The target is a toxin of the RelE/StbE addiction module family, possibly one domain of it. The site combines strands, the edge of a helix and a loop rich in proline and aromatic residues.

Target sequence: MGAADEPMKVLFTSSVRQFILENVYSERVAAAIDRQREMLALFPEMGRRYDPIYEAAFPPFPCRWIAIPDTPFTLYYTVDTGKNEVVVFYIEHQRMNPRKRF

Starting nanobody: QVQLQESGGGLVQAGGSLRLSCTTSGFTGDDYILSWFRQAPGEEREFVGAILVGFDITDYADSVKGRFTISRDNAKNTFYLQMNSLKTEDTAVYYCARADLRGMRQGPDVWGQGTQVTVSS

A model of the two together, with the target as the first chain:
């Protein structure tokens, strides 16, 4: 029952918007990111859960991540059900070592 | 250039309340995570809670959820940790820390010097 008639507002932080501006050159990749944003608005819990399990973990709070299909990019986000918002606060290129990051 | 300074620690009786402050300087931008950690003698540093700055989204360790609250002042250069219903297990040095989201490093990259909280029974 995650999908509802009222999609959540999906907010990209200024850091994420800047990353996209600087690193996404393809209209097809930009469209894939937009489709992922639309999917998150409808299905905010579709990404995999991340829960910190030790003090050095980053991010330092529970969040979700999802790899964007057919691109090298992964979005990290948190869901604020009280405000009906999804906040995408980080985006990375998958060729970085994600185990050292999380 | 970026600096954090905690204050407000002290001795308090169990069941009491205390508010810690974390004053920030040299911060640019609006996208970072401000976190509180604590460390008791002989133990590893433990996550307490965090705020995603700019969106005021917070989360907390299970051990403090419902008792501790993170907030910030109107000038947005001071963050608070309001600690209610304190227990002796909350005795620790409390640290604030910053993680810059623009480069997304492994864990916080700026730490305060810490402030001691002692909860007596």

All structures and binding changes here are computed, and none has been checked by measurement. Numbering runs sequentially along each chain, and residues belong to the nanobody unless marked as the target's. Each design is made from, and compared with, the best so far, called the reference.

## Design 1

Are Asp59Tyr and Gly103Ala together neutral for binding?

Prediction: No, they are beneficial, and this design becomes the reference.

In CDR2, Asp59 lies against target Phe61 and Pro62. Tyrosine keeps the first contact and reaches target Thr78, adding packing and a hydrogen bond. In CDR3, Gly103 only grazes target Tyr90, and alanine finds no lasting partner. Tyrosine seems the likelier contributor, though this design cannot separate them.

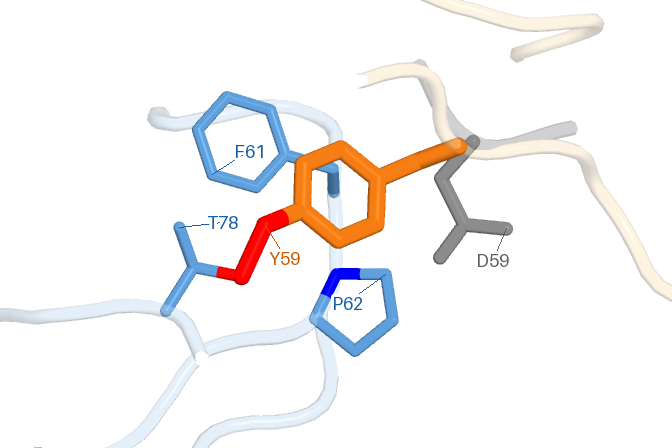
Asp59Tyr, with the old side chain gray, the new one orange, and target Phe61, Pro62 and Thr78 blue. These views use one predicted model apiece and draw its polar contacts as dashes; the description keeps to bonds found in a majority of the models.

## Design 2

Is the Ile57Arg, Leu101Ile variant a poorer binder than the reference?

Prediction: Yes, a poorer binder.

Ile57 in CDR2 rests on target Asp80 and Val87. Arginine forms salt bridges with target Asp80 and Glu85, but approaches the positive target Lys83. Repulsion and lost nonpolar packing may outweigh the bridges. In CDR3, either residue at 101 touches target Phe89, though the altered branching could matter.

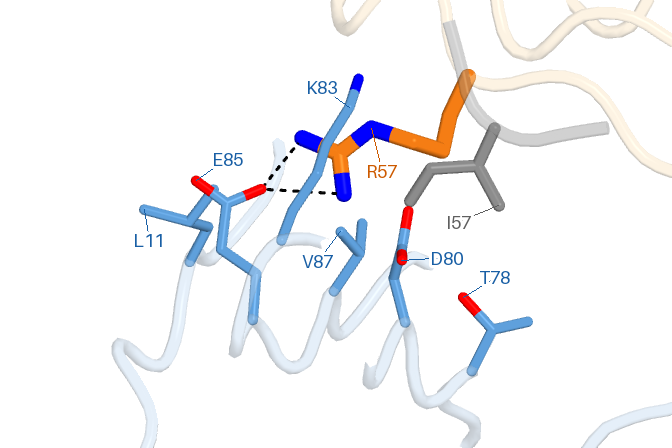
Ile57Arg with target Asp80, Lys83, Glu85 and Val87.

## Design 3

Does Leu52Tyr make the nanobody bind more tightly or more loosely?

Prediction: Much more loosely.

Leu52 in CDR2 sits against target Val87 and Phe89, two nonpolar strand residues. Tyrosine may be too bulky here, but the variant has no reliable pose to confirm this.

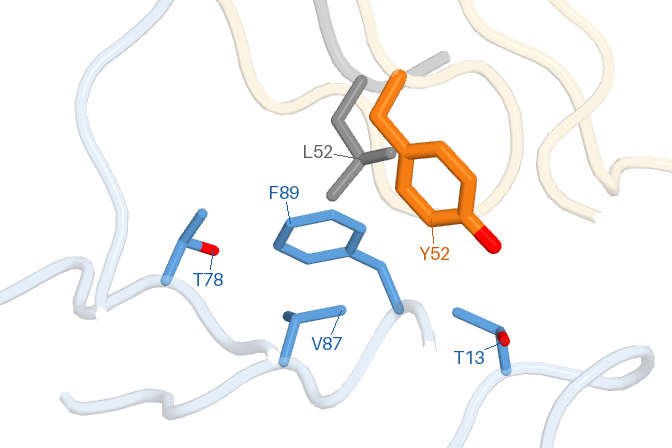
Leu52Tyr with target Thr13, Thr78, Val87 and Phe89.

## Design 4

What's the binding verdict on Phe55Thr with Arg105Val?

Prediction: Unfavorable, with weaker binding.

Phe55 in CDR2 covers target Leu11, Thr13 and Val87, while its backbone hydrogen-bonds to target Lys83. The smaller threonine retains only the valine contact. In CDR3, Arg105 leans on target Tyr90 and pairs with target Glu92, whereas uncharged valine merely brushes the surface. Either loss could be responsible.

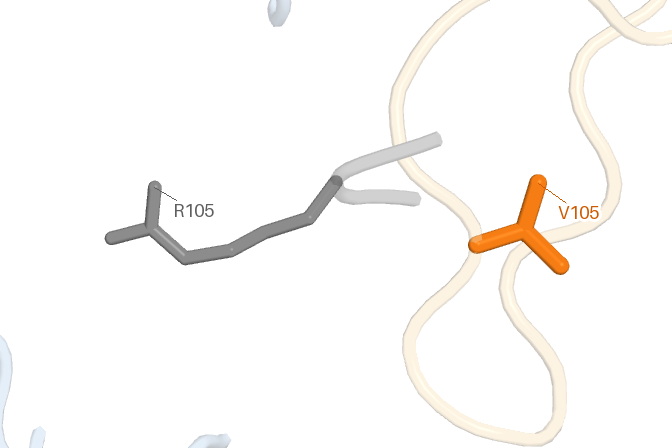
Arg105Val, with the old binder laid onto the new pose.

## Design 5

Is Asp56Glu with Leu101Asp a neutral change?

Prediction: No, it is detrimental.

Position 56 in CDR2 makes no stable contact either way. Asp101 gives up leucine's packing on target Phe89 and hydrogen-bonds to target Ser15, probably a poor exchange for nonpolar contact with an aromatic ring.

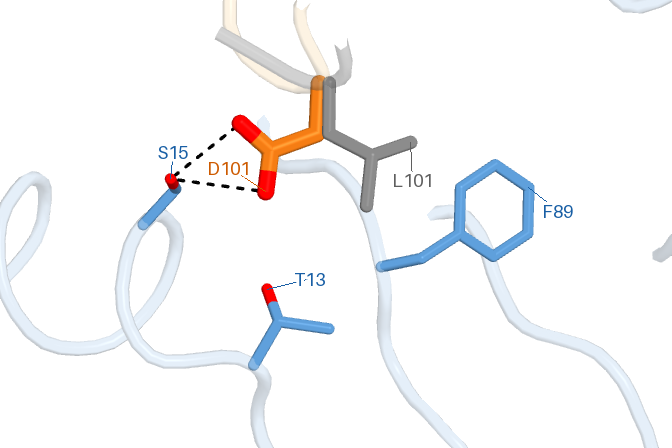
Leu101Asp with target Thr13, Ser15 and Phe89.

## Design 6

Is the Met104Leu variant a poorer binder than the reference?

Prediction: No, it is a better binder and becomes the reference.

Met104 in CDR3 touches target Phe58, Pro59, Phe89 and Tyr90, and leucine keeps the last three. Nearby, Leu101 gains target Thr13, and Arg102 forms a salt bridge with target Glu22. The less flexible leucine may help seat the whole loop.

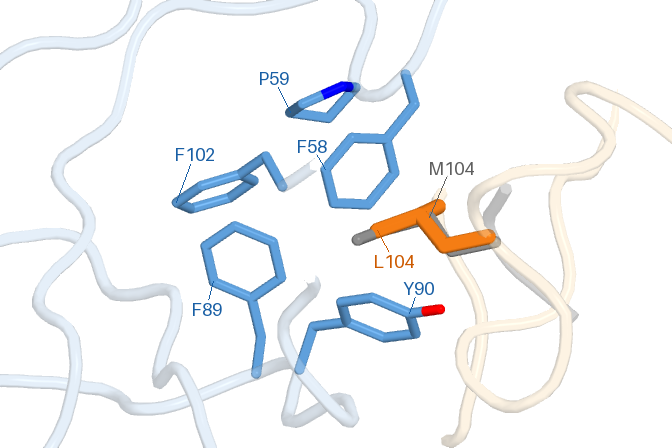
Met104Leu with target Phe58, Pro59, Phe89 and Tyr90.

## Design 7

Do Asp30Ala and Tyr59Leu tighten or loosen binding?

Prediction: They loosen it.

Leu59 still meets target Phe61 and Thr78 but has no hydroxyl for the hydrogen bond, a plausible cause. In CDR1, Asp30Ala removes only a glancing contact with target Ser14.

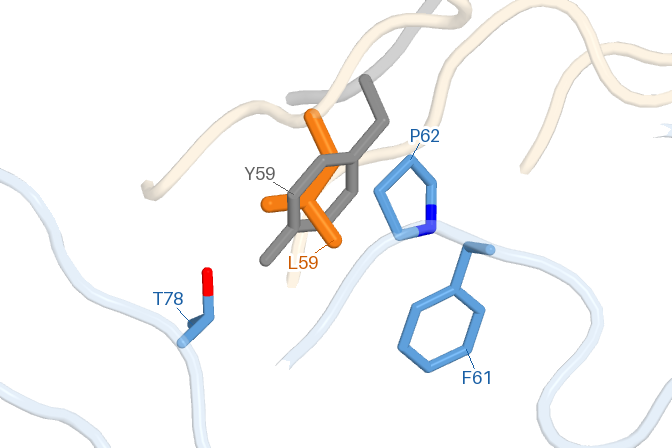
Tyr59Leu with target Phe61, Pro62 and Thr78.

## Design 8

What's the verdict on Phe55Leu with Arg102Asn?

Prediction: Unfavorable, as binding weakens.

Of the phenylalanine's partners, Leu55 keeps only target Thr13. Asn102 loses the salt bridge to target Glu22 and scarcely reaches target Ser15, where arginine rests. The pose shifts, and either mutation may contribute.

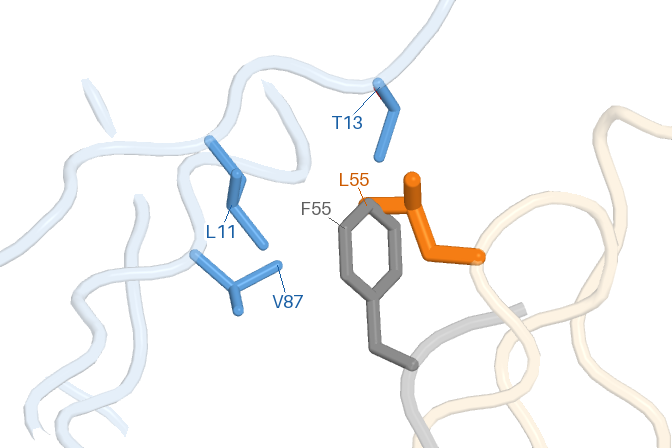
Phe55Leu with target Leu11, Thr13 and Val87.

## Design 9

Are Leu52Ser and Tyr59Arg neutral as far as binding goes?

Prediction: No, together they are detrimental.

Small, polar Ser52 touches target Phe61 instead of target Phe89. Arg59 leaves target Thr78 and hydrogen-bonds to the backbone of target Pro60. As the pose moves, Phe55, Ile57 and Leu101 also lose packing, suggesting a looser hold on the strands.

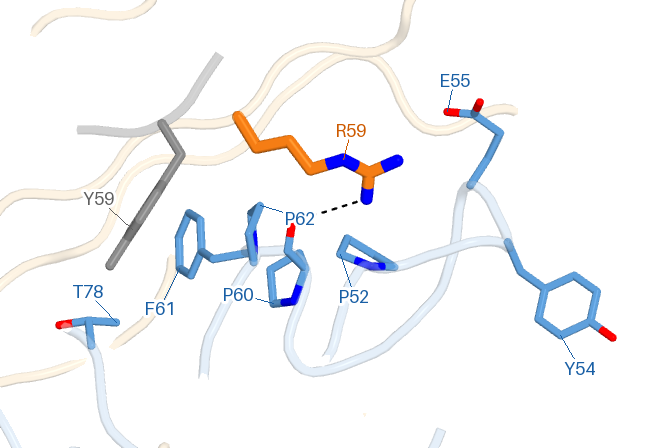
Tyr59Arg with target Pro52, Pro60, Phe61 and Thr78.

## Design 10

Does Tyr59Val with Leu101Trp give a poorer binder?

Prediction: Yes, a far poorer one.

Val59 cannot hydrogen-bond to target Thr78. Trp101 keeps leucine's partners and adds target Phe61, but the pose shifts, parting Leu52 from target Phe89 and breaking Asp31's hydrogen bond to the backbone of target Ser15. The large ring may displace its neighbors.

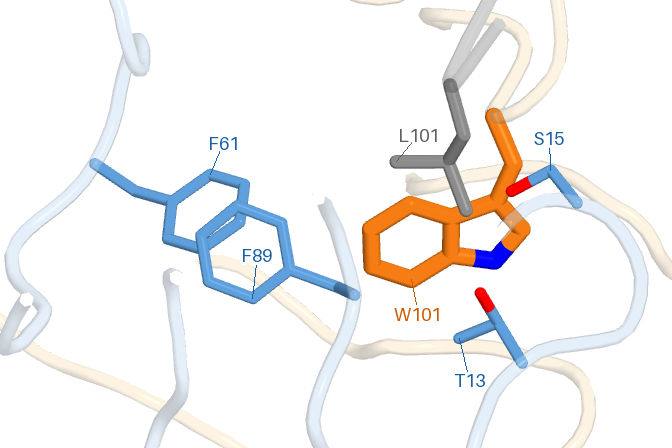
Leu101Trp with target Thr13, Ser15, Phe61 and Phe89.

## Design 11

Does the Tyr59Asp, Leu101Ile variant bind more tightly or more loosely?

Prediction: Far more loosely.

Asp59 trades target Phe61 and Thr78 for target Pro62. Ile101 loses target Thr13 and only skims target Ser15 and Phe89, perhaps because it branches nearer the backbone. The pose changes, and Arg102 loses its salt bridge.

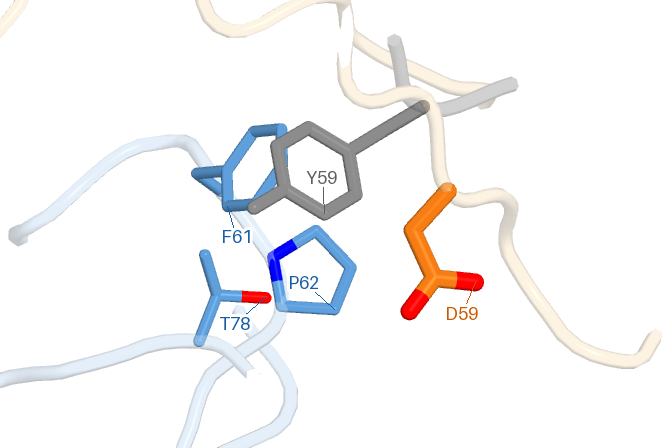
Tyr59Asp with target Phe61, Pro62 and Thr78.

## Design 12

What's the binding verdict on Arg102Gln with Leu104Arg?

Prediction: Strongly unfavorable, with much weaker binding.

Gln102 stays on target Ser15 but forfeits the salt bridge to target Glu22. Arg104 abandons target Pro59, Phe89 and Tyr90 for target Phe19, plausibly because its charge suits that nonpolar patch poorly. In the shifted pose, Arg105 also loses its bonds to target Tyr76 and Glu92.

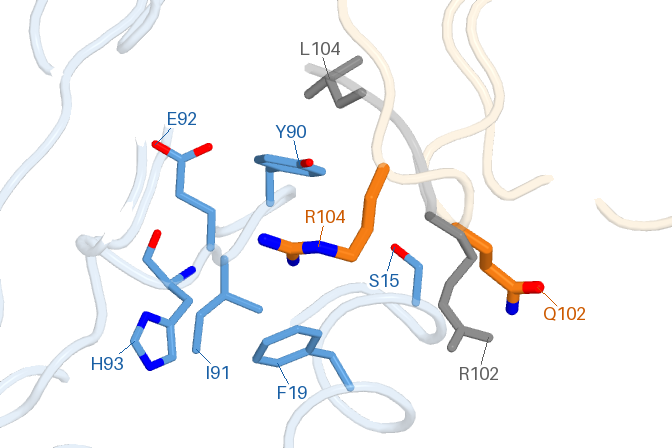
Leu104Arg and Arg102Gln with target Ser15, Phe19, Tyr90 and Glu92, the old binder laid onto the new pose.

## Design 13

Is Tyr59Asp alone a neutral change?

Prediction: No, it is detrimental.

Aspartate loses the packing on target Phe61 and the bond to target Thr78, and just grazes target Pro62. This supports tyrosine's value in this setting. The larger drop in design 11 implies that Leu101Ile carries its own cost.

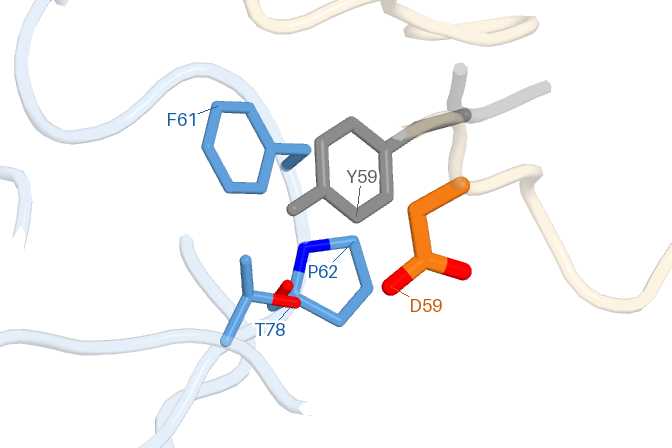
Tyr59Asp with target Phe61, Pro62 and Thr78.

## Design 14

Is the Ala103Arg variant a poorer binder?

Prediction: No, a roughly equivalent one, and the reference stays.

Neither side chain holds a contact with the target, which probably explains why so large a change is tolerated.

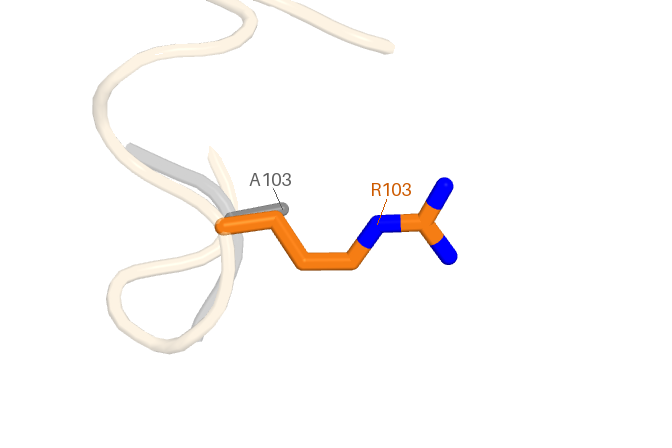
Ala103Arg, with no target residue close enough to draw.

## Design 15

Do Thr58Pro and Tyr59Asp together tighten or loosen binding?

Prediction: They tighten it, and this design becomes the reference.

In CDR2, Thr58 has no stable contact, and proline only brushes target Phe61. Asp59 gives up target Thr78 and lies against target Phe61 and Pro62. The pose shifts: Ile33 gains target Phe89, Phe37 gains target Glu55, and Ser35 hydrogen-bonds to the backbone of target Pro60. Phe47 leaves that proline, and Arg102 loses its salt bridge.

Only Pro58 distinguishes this design from design 13, so it earns the credit when aspartate is its neighbor. It may act by restricting the backbone and reseating the nanobody.

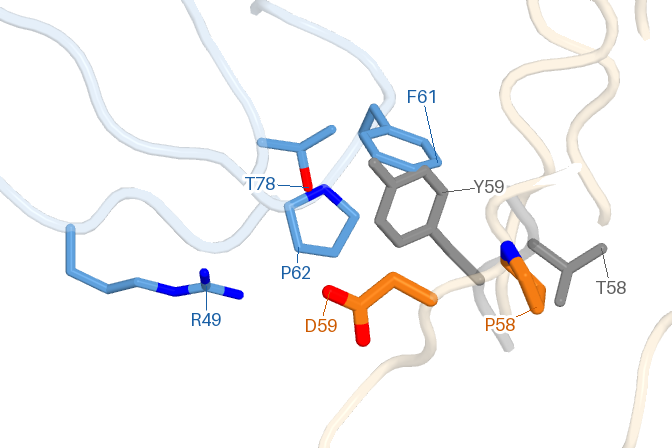
Tyr59Asp and Thr58Pro with target Arg49, Phe61, Pro62 and Thr78.

## Design 16

What's the verdict on Leu101Trp with Leu104Met?

Prediction: Unfavorable, with far weaker binding.

In the reference, both leucines press on target Phe89, and Leu104 also spans target Phe58, Pro59, Pro60 and Tyr90. Crowding by tryptophan and added flexibility from methionine are plausible, but the variant's pose is too uncertain to tell.

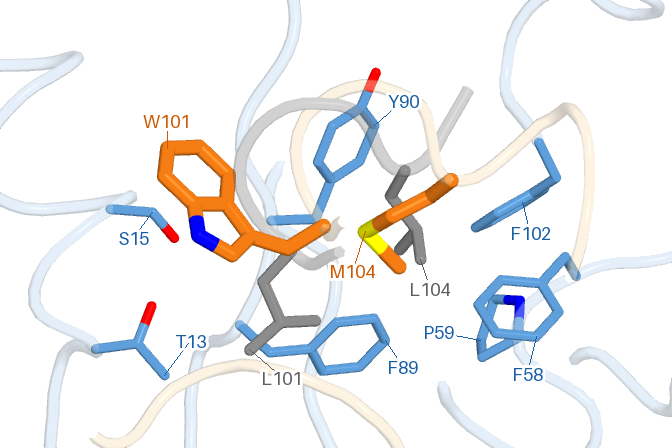
Leu104Met and Leu101Trp with target Thr13, Phe58, Pro59, Phe89 and Tyr90.

## Design 17

Is Leu52Gln with Pro58Val neutral for binding?

Prediction: No, it is severely detrimental.

Leu52 nestles among target Phe61, Val87 and Phe89, where a polar amide would probably fit badly, and valine removes proline's backbone constraint. With no dependable pose, contacts cannot settle which matters more.

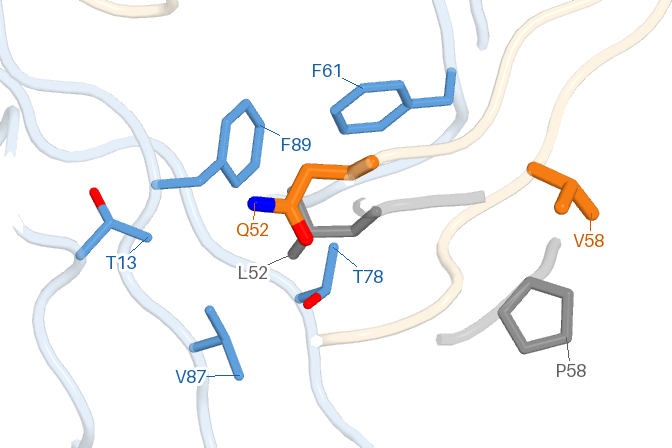
Leu52Gln and Pro58Val with target Phe61, Val87 and Phe89.

## What the target favors

Design 15 is the best overall and is predicted to bind far better than the start. It carries Thr58Pro, Gly103Ala and Met104Leu, with position 59 back at aspartate.

Final sequence: QVQLQESGGGLVQAGGSLRLSCTTSGFTGDDYILSWFRQAPGEEREFVGAILVGFDIPDYADSVKGRFTISRDNAKNTFYLQMNSLKTEDTAVYYCARADLRALRQGPDVWGQGTQVTVSS

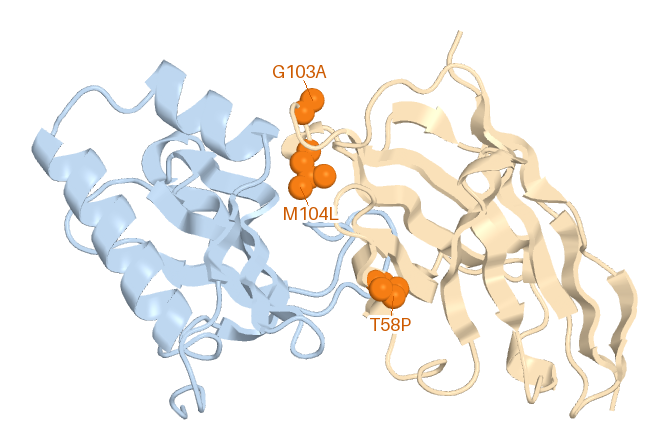
The final complex, with the target pale blue, the binder pale orange and side chains that differ from the start as orange spheres.

The predictions favor a nonpolar core: leucines at 52, 101 and 104 around target Phe89, with aromatic Phe55 and aliphatic Ile57 over target Val87. Polar contacts surround it, with Asp31 hydrogen-bonding to target Ser14 and Ser15, Arg45 pairing with target Glu55, and Arg105 with target Glu92.

Position 59 depends on its neighbor. Tyrosine does best beside Thr58, yet Pro58 with Asp59 is predicted to do better still. Position 103 tolerates alanine or arginine.

The predictions argue against putting larger rings, polar groups or charges in place of the core leucines, and against shrinking Phe55, although much of that evidence comes from paired mutations. New salt bridges or hydrogen bonds do not appear to repay the loss of this nonpolar packing.